Student: The target is a glycoside hydrolase family 13 N-terminal domain-containing protein from a Gammaproteobacteria bacterium.

Target sequence: MNNWESREGSPQPLGVNFIAAEQAWNFALYSKHAASVTLHLFHPDETQRPFYSYHFRPLLNKSGRIWYCRLAGDMVDGARYYAYQIDGPHDLQAGHRFDAQKWLLDPYCRAVYFPFSFSRRASIGPGSNAGKAPLGIIFCSTGSGGKLDASH

Starting minibinder: MARKKLSPEVKERLKKLLEKKAEELLKEAKKKGKPGALDIFLQLRKAADEFLEKLGLNPDDYQEDVFDIIEEIMEKYRGEFEDDDYTSYFQ

Folding the sequences together gives this model.
């Protein structure tokens, strides 16, 4: 039995999902090799800088290969987009692509937003792609009735 | 707790479907140049979800198996994509 006090949120389902019973959003990311994970949240009119960042802790926010957290609804209020920064193997010469400066998509995001400043070359090349990355879109579930649902 | 696992039979059927889909997508893209890895990844994920739904399964229950299968396929075709691969956008 996992100790719920050492874990924040649920590893299932992957992606971003609202949990009405908890009035909170669950973020779950699958990553085989990540050593650290940071979640960034963005308002709809400011995609160059996150307004909130959550730093996952391996002992609290990880089960197997899944990194997850639960954020109270008021922490996510106004968020429209999200991205991750992930650190792990840095051996680009051996084909490992981890670069802690990159904003990365959630493989299980429901939809992708490409900001006007999007640069594919910034995502491929070394160094930061901050402000130039595609972002996952956060959707309120139909019928949840939360404040965030009204922003659709 | 552990996620649900696809039966070996269903898993093999999904692998074959996604390999065929990847080959079709790569053939189509070669007429226009190399495909983008992000687009291919997302289309494979969509196809996997549709396959599971047709079997009456909830795709949310099998996401680890689906991701592992798609990753294996994307690794098989590393070098076939434009200047990127799927890791340019994910982990």
């Amino acid at each position: 039995m996992n100790n719920w006090e050492s874990r924040e949120g649920s590893p299932q389902p992957l992606g971003v999902n609202f949990i009405a019973a908890e009035q909170a959003w669950n973020f779950a990311l699958y990553s085989k090799h990540a050593a650290s994970v940071t979640l960034h949240l963005f308002h709809p009119d400011e995609t160059q800088r996150p307004f909130y960042s959550y730093h996952f802790r391996p002992l609290l926010n990880k089960s197997g290969r899944i990194w997850y957290c639960r954020l109270a609804g008021d922490m996510v209020d106004g968020a429209r987009y999200y991205a991750y920064q992930i650190d792990g193997p840095h051996d680009l010469q051996a084909g490992h692509r981890f670069d802690a400066q990159k904003w990365l998509l959630d493989p299980y995001c429901r939809a992708v937003y490409f900001p006007f400043s999007f640069s594919r070359r910034a995502s491929i090349g070394p160094g930061s792609n901050a402000g130039k990355a595609p972002l996952g879109i956060i959707f309120c579930s139909t019928g949840s009735g939360g404040k965030l649902d009204a922003s659709h | 707790m552990a996620r649900k696992k696809l039966s070996p039979e269903v898993k093999e059927r999904l692998k074959k479907l996604l390999e065929k889909k990847a080959e079709e997508l790569l053939k189509e893209a070669k007429k226009k140049g190399k495909p983008g890895a992000l687009d291919i990844f997302l289309q494979l994920r969509k196809a996997a979800d549709e396959f599971l739904e047709k079997l009456g399964l909830n795709p949310d229950d099998y996401q680890e198996d689906v991701f592992d299968i798609i990753e294996e396929i994307m690794e098989k075709y590393r070098g076939e994509f434009e200047d990127d691969d799927y890791t340019s956008y994910f982990q």

Tutor: All structures and outcomes here come from computed models of the interface, and nothing is measured.

Student: The first round is D84E. The binder's D84, in a loop, forms a salt bridge with target R120 and rests against I124. What happens?

Tutor: Computed binding goes up, so E84 is carried forward. It keeps both contacts and also lies against R120. The extra methylene probably adds contact surface while preserving the charge pair.

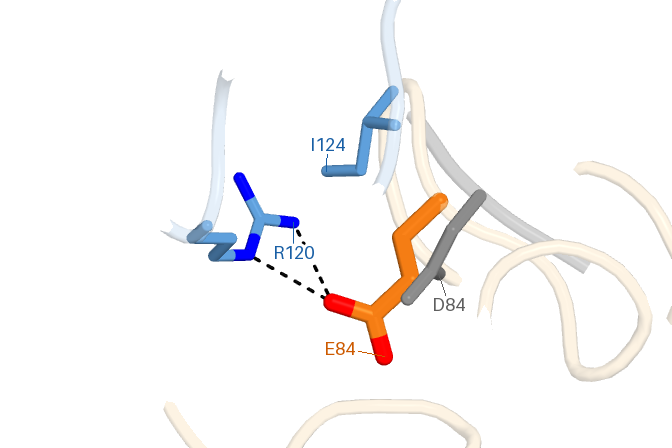
Binder mutation D84E beside target R120 and I124, with the old side chain gray, the new one orange and target residues blue. Each close-up shows one of several predicted models, with close polar atoms joined by dashes; the text goes by what most predictions agree on, which may be fewer bonds.

Student: What about Q63M? In binder helix 3, Q63 touches target L14 and Y108 and hydrogen-bonds with both.

Tutor: This is predicted to stabilize the complex, and it stays. M63 gives up the hydrogen bonds but touches L14, Y108 and now Y30, a patch that seems to suit a nonpolar side chain. The binder also shifts and loses some contacts elsewhere, so the cause may not be purely local.

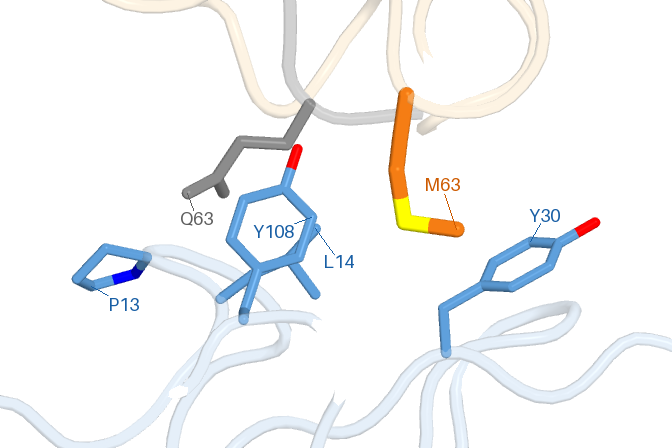
Q63M with target P13, L14, Y30 and Y108.

Student: Next come G36N and M63V. The binder's G36 is a loop residue with no steady target contact, while M63 has those three partners.

Tutor: The pair is expected to enhance affinity, and both join the best design so far. N36 still makes no steady contact, and V63 keeps target Y30 and Y108 but loses L14. The contacts don't explain the gain, and neither mutation can be credited alone.

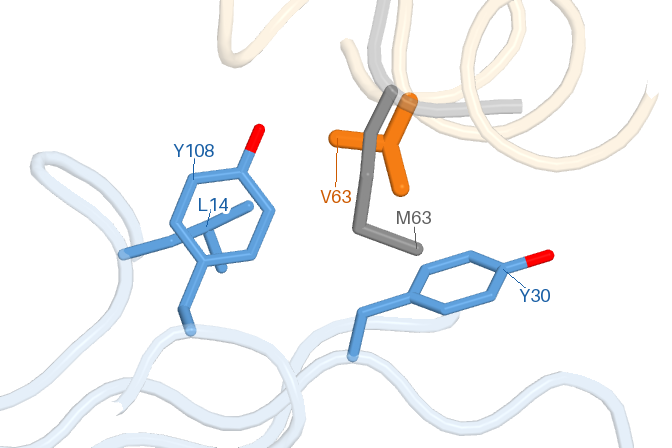
M63V with target L14, Y30 and Y108.

Student: And A2I with D85L? Both are in binder loops. A2 touches target Y30 and I66, and D85 pairs with R120 and touches I124.

Tutor: Computed binding goes down sharply, so neither is kept. The binder shifts, I2 has no steady partner, and L85 lies against target K102 instead. Losing a salt bridge could be costly, as could crowding where a small alanine fitted.

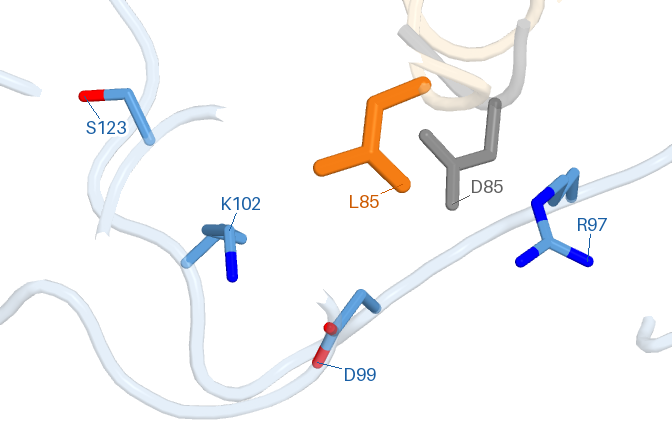
D85L near target R97, D99, K102 and S123, with the old binder laid onto the new pose.

Student: How does D60N fare? D60, in binder helix 3, touches target Q12, P13 and L14 and hydrogen-bonds to the L14 backbone.

Tutor: Predicted affinity is about the same, and D60 remains. N60 touches the same three residues without the hydrogen bond, which suggests that neither that bond nor the charge contributes much.

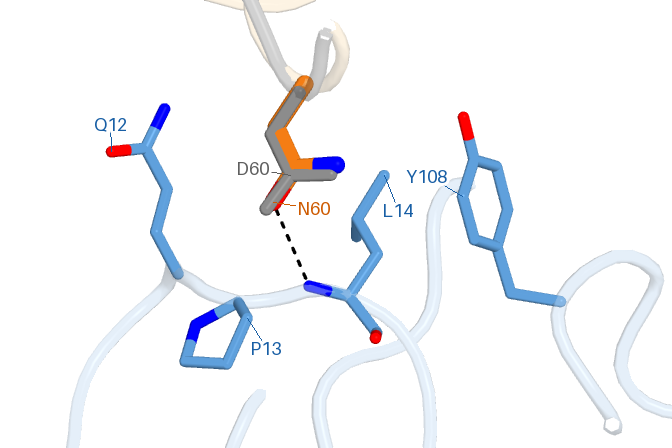
D60N with target Q12, P13, L14 and Y108.

Student: This round combines R3F, L38I, D60F and E64D, with D60 placed as before. The binder's R3 lies against target R65, and L38, in helix 2, touches L105, V112 and F114. E64 hydrogen-bonds to target Y30 and forms a salt bridge with R65.

Tutor: Together they are predicted to stabilize the complex, and all four are carried forward. F3 rests on target I66, and F60 spreads over P11, Q12, L14 and I66. I38 trades V112 for P134, while D64 keeps both polar links and lies against R65 too. Removing a clash of positive charges and covering a nonpolar patch are plausible reasons, though no mutation is isolated.

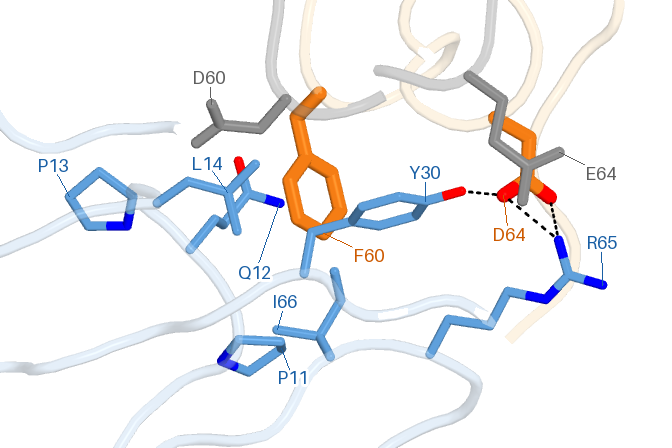
D60F and E64D with target P11, Q12, P13, L14, Y30, R65 and I66.

Student: Now take F3V, R45D, D64V and D68N. F3 and D64 have the contacts just described. R45, in binder helix 2, hydrogen-bonds to the target's P107 backbone and lies on Y108, and D68 pairs with target K32.

Tutor: A large drop in affinity is expected, and the set is discarded. The prediction cannot place the binder reliably, so there are no new contacts to trust. Removing the acids facing target R65 and K32, along with R45's hydrogen bond donor, probably strips away too many anchors.

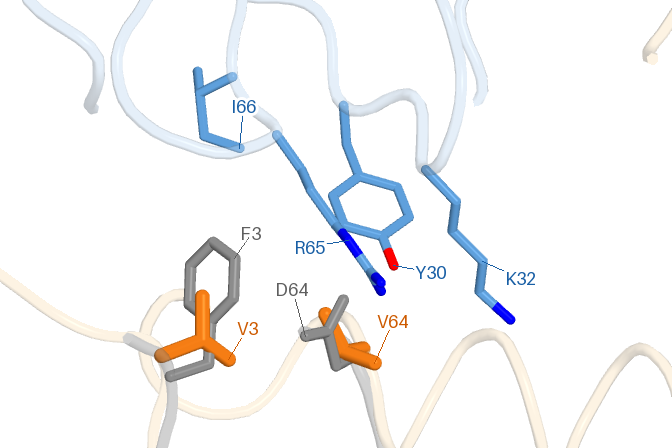
D64V and F3V near target Y30, K32, R65 and I66, with the variant laid onto the earlier design's pose.

Student: What of D49F with Y89F? D49, in binder helix 2, hydrogen-bonds to target Y108. Y89, in the binder's tail, touches target S123 and P134 and makes a backbone-to-backbone hydrogen bond with L105.

Tutor: These are predicted to destabilize the complex greatly and are dropped. F49 touches target Y108 and L148, F89 moves to L105 and P107, and both hydrogen bonds disappear. The tyrosine may help hold the tail in position, but the change at 49 could share the blame.

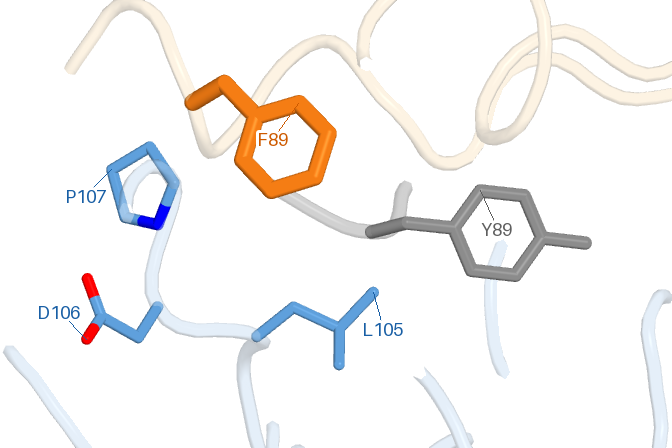
Y89F near target L105, D106 and P107, with the old binder laid onto the new pose.

Student: And V66I? The binder's V66 is in helix 3 and has no steady contact with the target.

Tutor: Computed binding barely moves, so valine stays. The isoleucine finds no steady partner either, and its extra carbon presumably has nothing on the target to cover.

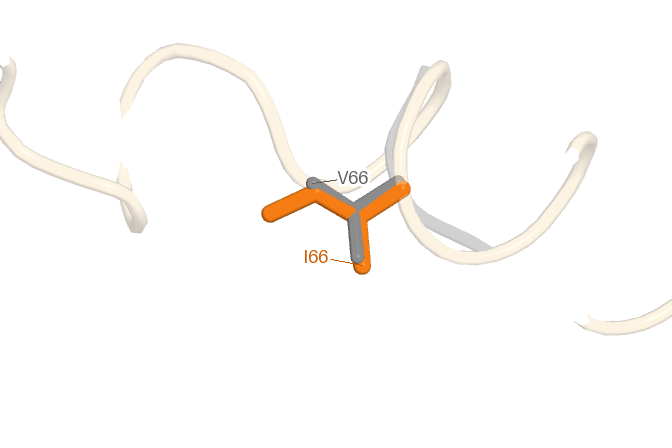
V66I, with no target residue close enough to be drawn.

Student: What does D49E do, given that the binder's D49 both touches target Y108 and hydrogen-bonds to it?

Tutor: Expected affinity is essentially unchanged, and it isn't adopted. E49 touches Y108 without the hydrogen bond, while binder R45 gains one to the target's C109 backbone. Either the lost bond matters little or the new one offsets it.

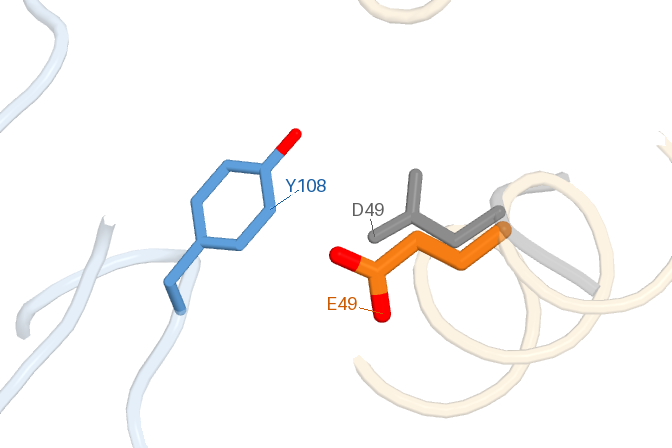
D49E with target Y108.

Student: Suppose D49E comes with T87R. D49 is bonded to target Y108 as before, and the binder's loop residue T87 has no steady partner.

Tutor: The complex is predicted to be about as stable as the best design so far, which stands. E49 behaves as it does alone, and R87 makes no steady contact, so its charge apparently adds nothing.

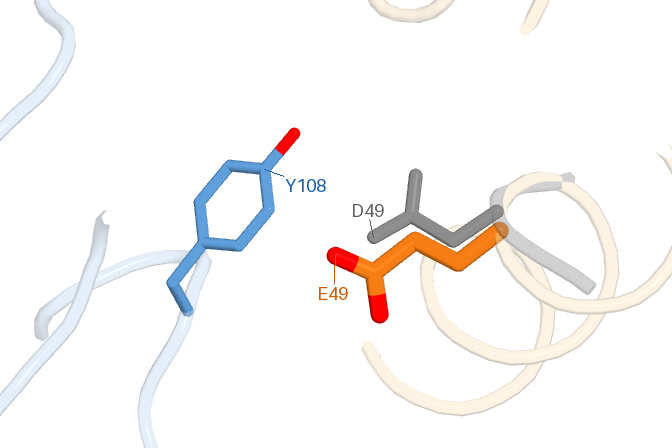
D49E, here combined with T87R, beside target Y108.

Student: Next is Q91I, at the binder's C-terminus. Q91 touches target F98 and L104, its backbone hydrogen-bonds to S31, and its side chain bonds to the R97 backbone.

Tutor: That is expected to reduce affinity, so Q91 stays. I91 actually touches more target residues, namely L29, Y84, I86, L105, D106 and P107, and bonds backbone to backbone with L105. But the original hydrogen bonds go, as do the salt bridges from binder E71 and E84. Repositioning the tail seems to cost more than the new nonpolar contacts return.

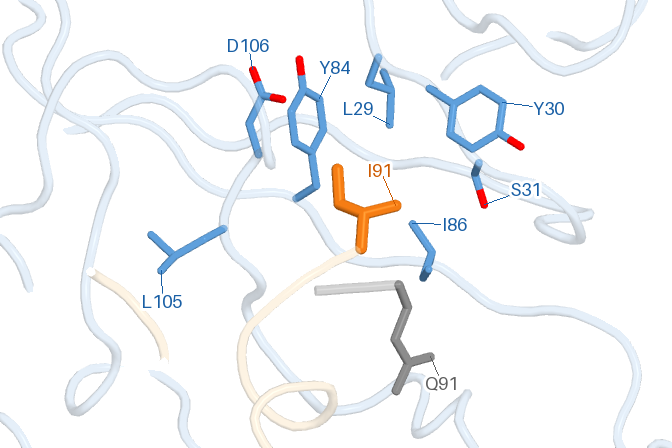
Q91I with target L29, Y30, S31, Y84, I86, L105 and D106.

Student: How about E53A and S88A? The binder's E53, in helix 2, has no steady contact, and S88 in the tail only grazes target L104, S123 and I124.

Tutor: Computed binding holds level, and neither is kept. A53 remains without a partner, and A88 settles against target I124, a contact probably too small to matter.

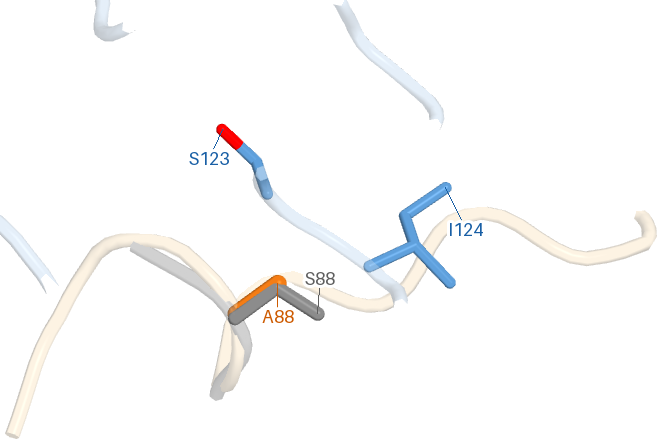
S88A with target S123 and I124.

Student: Then F41I with R45S, both in binder helix 2? F41 rests on target P107, while R45 bonds to the P107 backbone and lies on Y108.

Tutor: The prediction is a severely destabilized complex, so both are rejected. I41 and S45 hardly reach P107, and the binder shifts. Binder I38 loses target F114 and P134, and D49 loses its bond to Y108. The shorter side chains probably leave this helix poorly seated.

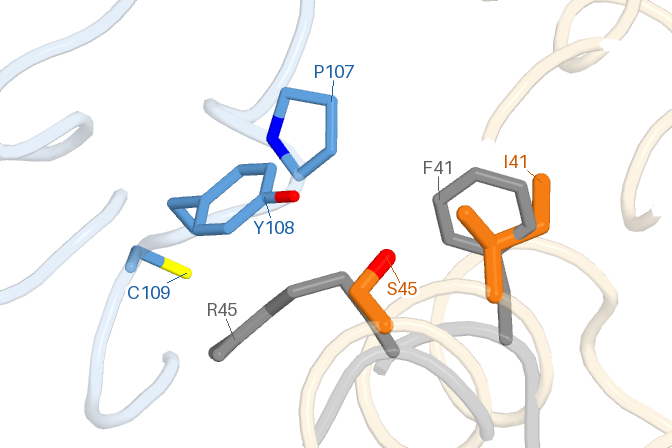
R45S and F41I with target P107, Y108 and C109.

Student: Consider R45K, V63A, E84T and Y89W. The binder's R45 holds target P107 and Y108, and V63 touches Y30. E84 contacts R120 and I124, and Y89 meets L105, S123 and P134.

Tutor: Computed binding falls steeply, and the best design so far is unchanged. No dependable binding arrangement emerges, so any reason is tentative. Threonine cannot keep the salt bridge, alanine covers less surface, and lysine lacks arginine's flat, multi-donor tip. Tryptophan may also fit the tail's site poorly.

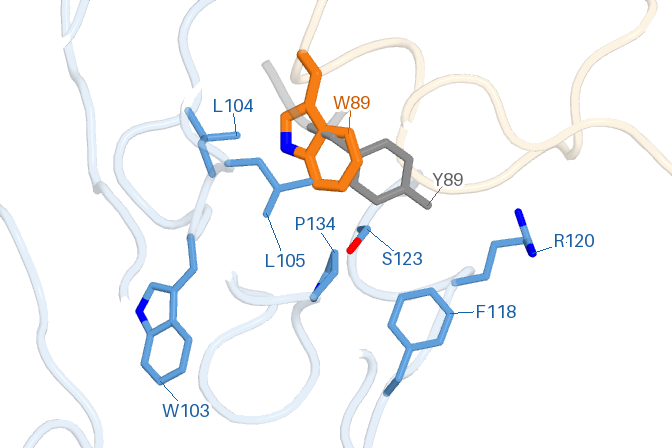
Y89W near target W103, L104, L105, F118, R120, S123 and P134, with the variant laid onto the earlier design's pose.

Student: What about L42K, R45W, Y89W and Q91W? L42, in binder helix 2, touches target P107 and C109. R45, Y89 and Q91 have their hydrogen bonds to target P107, L105, and S31 and R97, respectively.

Tutor: These are expected to reduce affinity drastically, and none is retained. In a shifted arrangement, K42 bonds to the target's C109 backbone and W45 lies on L14 and Y108. W89 has no steady contact, and W91 merely brushes S31, K32, H33 and F98. The bulky rings may dislodge both the helix and the tail.

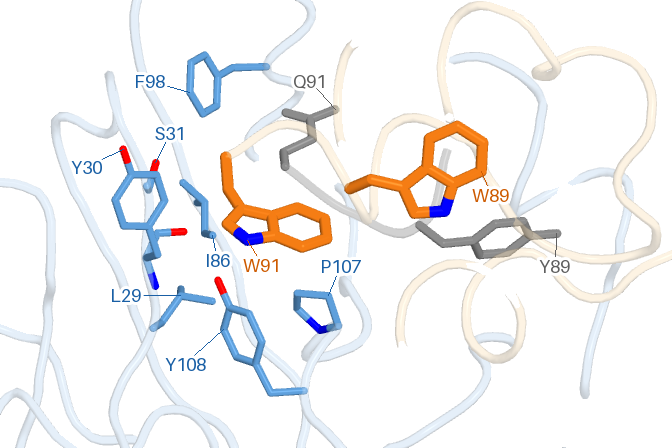
Q91W and Y89W with target L29, Y30, S31, I86, F98, P107 and Y108.

Student: And F60L, D64E, D83V and F90L? The binder's F60 covers target P11, Q12, L14 and I66, and D64 links to Y30 and R65. D83 grazes R120 and I124, and F90 lies on L105, D106 and P107.

Tutor: Computed binding goes down a long way, so these are left out. The binder's placement is too uncertain to read contacts from. Glutamate at 64 is tolerated in earlier designs, so losing two aromatic rings is a likelier cause, though none of the four is isolated.

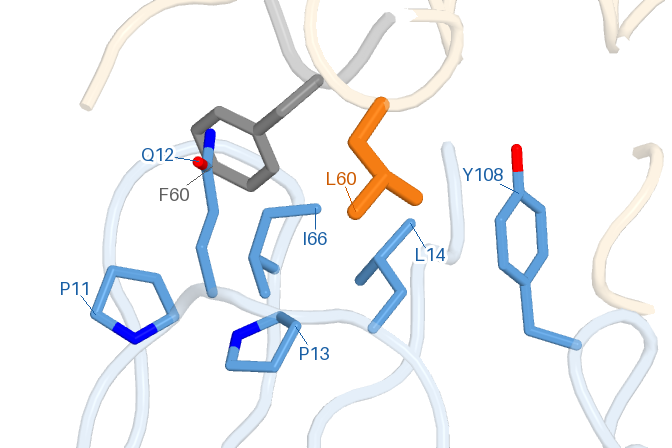
F60L with target P11, Q12, P13, L14, I66 and Y108.

Student: Which design comes out best overall?

Tutor: The one from round six, carrying R3F, G36N, L38I, D60F, Q63V, E64D and D84E. Its interface is modelled with confidence, and its predicted binding is far better than at the start.

Final sequence: MAFKKLSPEVKERLKKLLEKKAEELLKEAKKKGKPNAIDIFLQLRKAADEFLEKLGLNPFDYVDDVFDIIEEIMEKYRGEFEDEDYTSYFQ

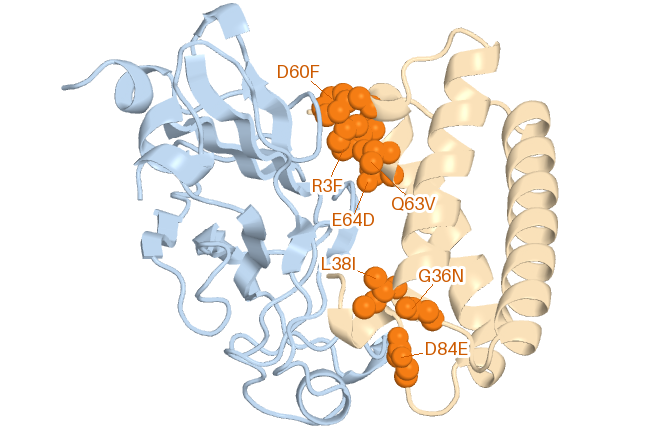
The whole final complex, with the target pale blue, the binder pale orange and side chains that differ from the start as orange spheres.

Student: So what does this target want from a binder?

Tutor: The predictions favor nonpolar cover around target P107 and Y108, supplied by binder F41, L42, F67 and F90, with I38 on nearby L105 and F114. They favor a nonpolar residue at binder 63 against target Y30, and the best design sets aromatic rings at 3 and 60 against target I66.

Acids suit the surrounding positive charges: binder D64 faces target R65, D68 and E71 face K32, and E84 faces R120, where glutamate outdoes aspartate. Binder R45, Y89 and Q91 hydrogen-bond to the target's backbone. Every variant replacing one of those three has lower predicted affinity, although only Q91 is changed alone.

The predictions argue against shortening binder 41 and 45 together, removing the paired acids, or putting larger nonpolar side chains in the tail at the expense of its hydrogen bonds. They show little to gain from the mutations tried at binder 53, 66 and 87, which make no steady contact with the target.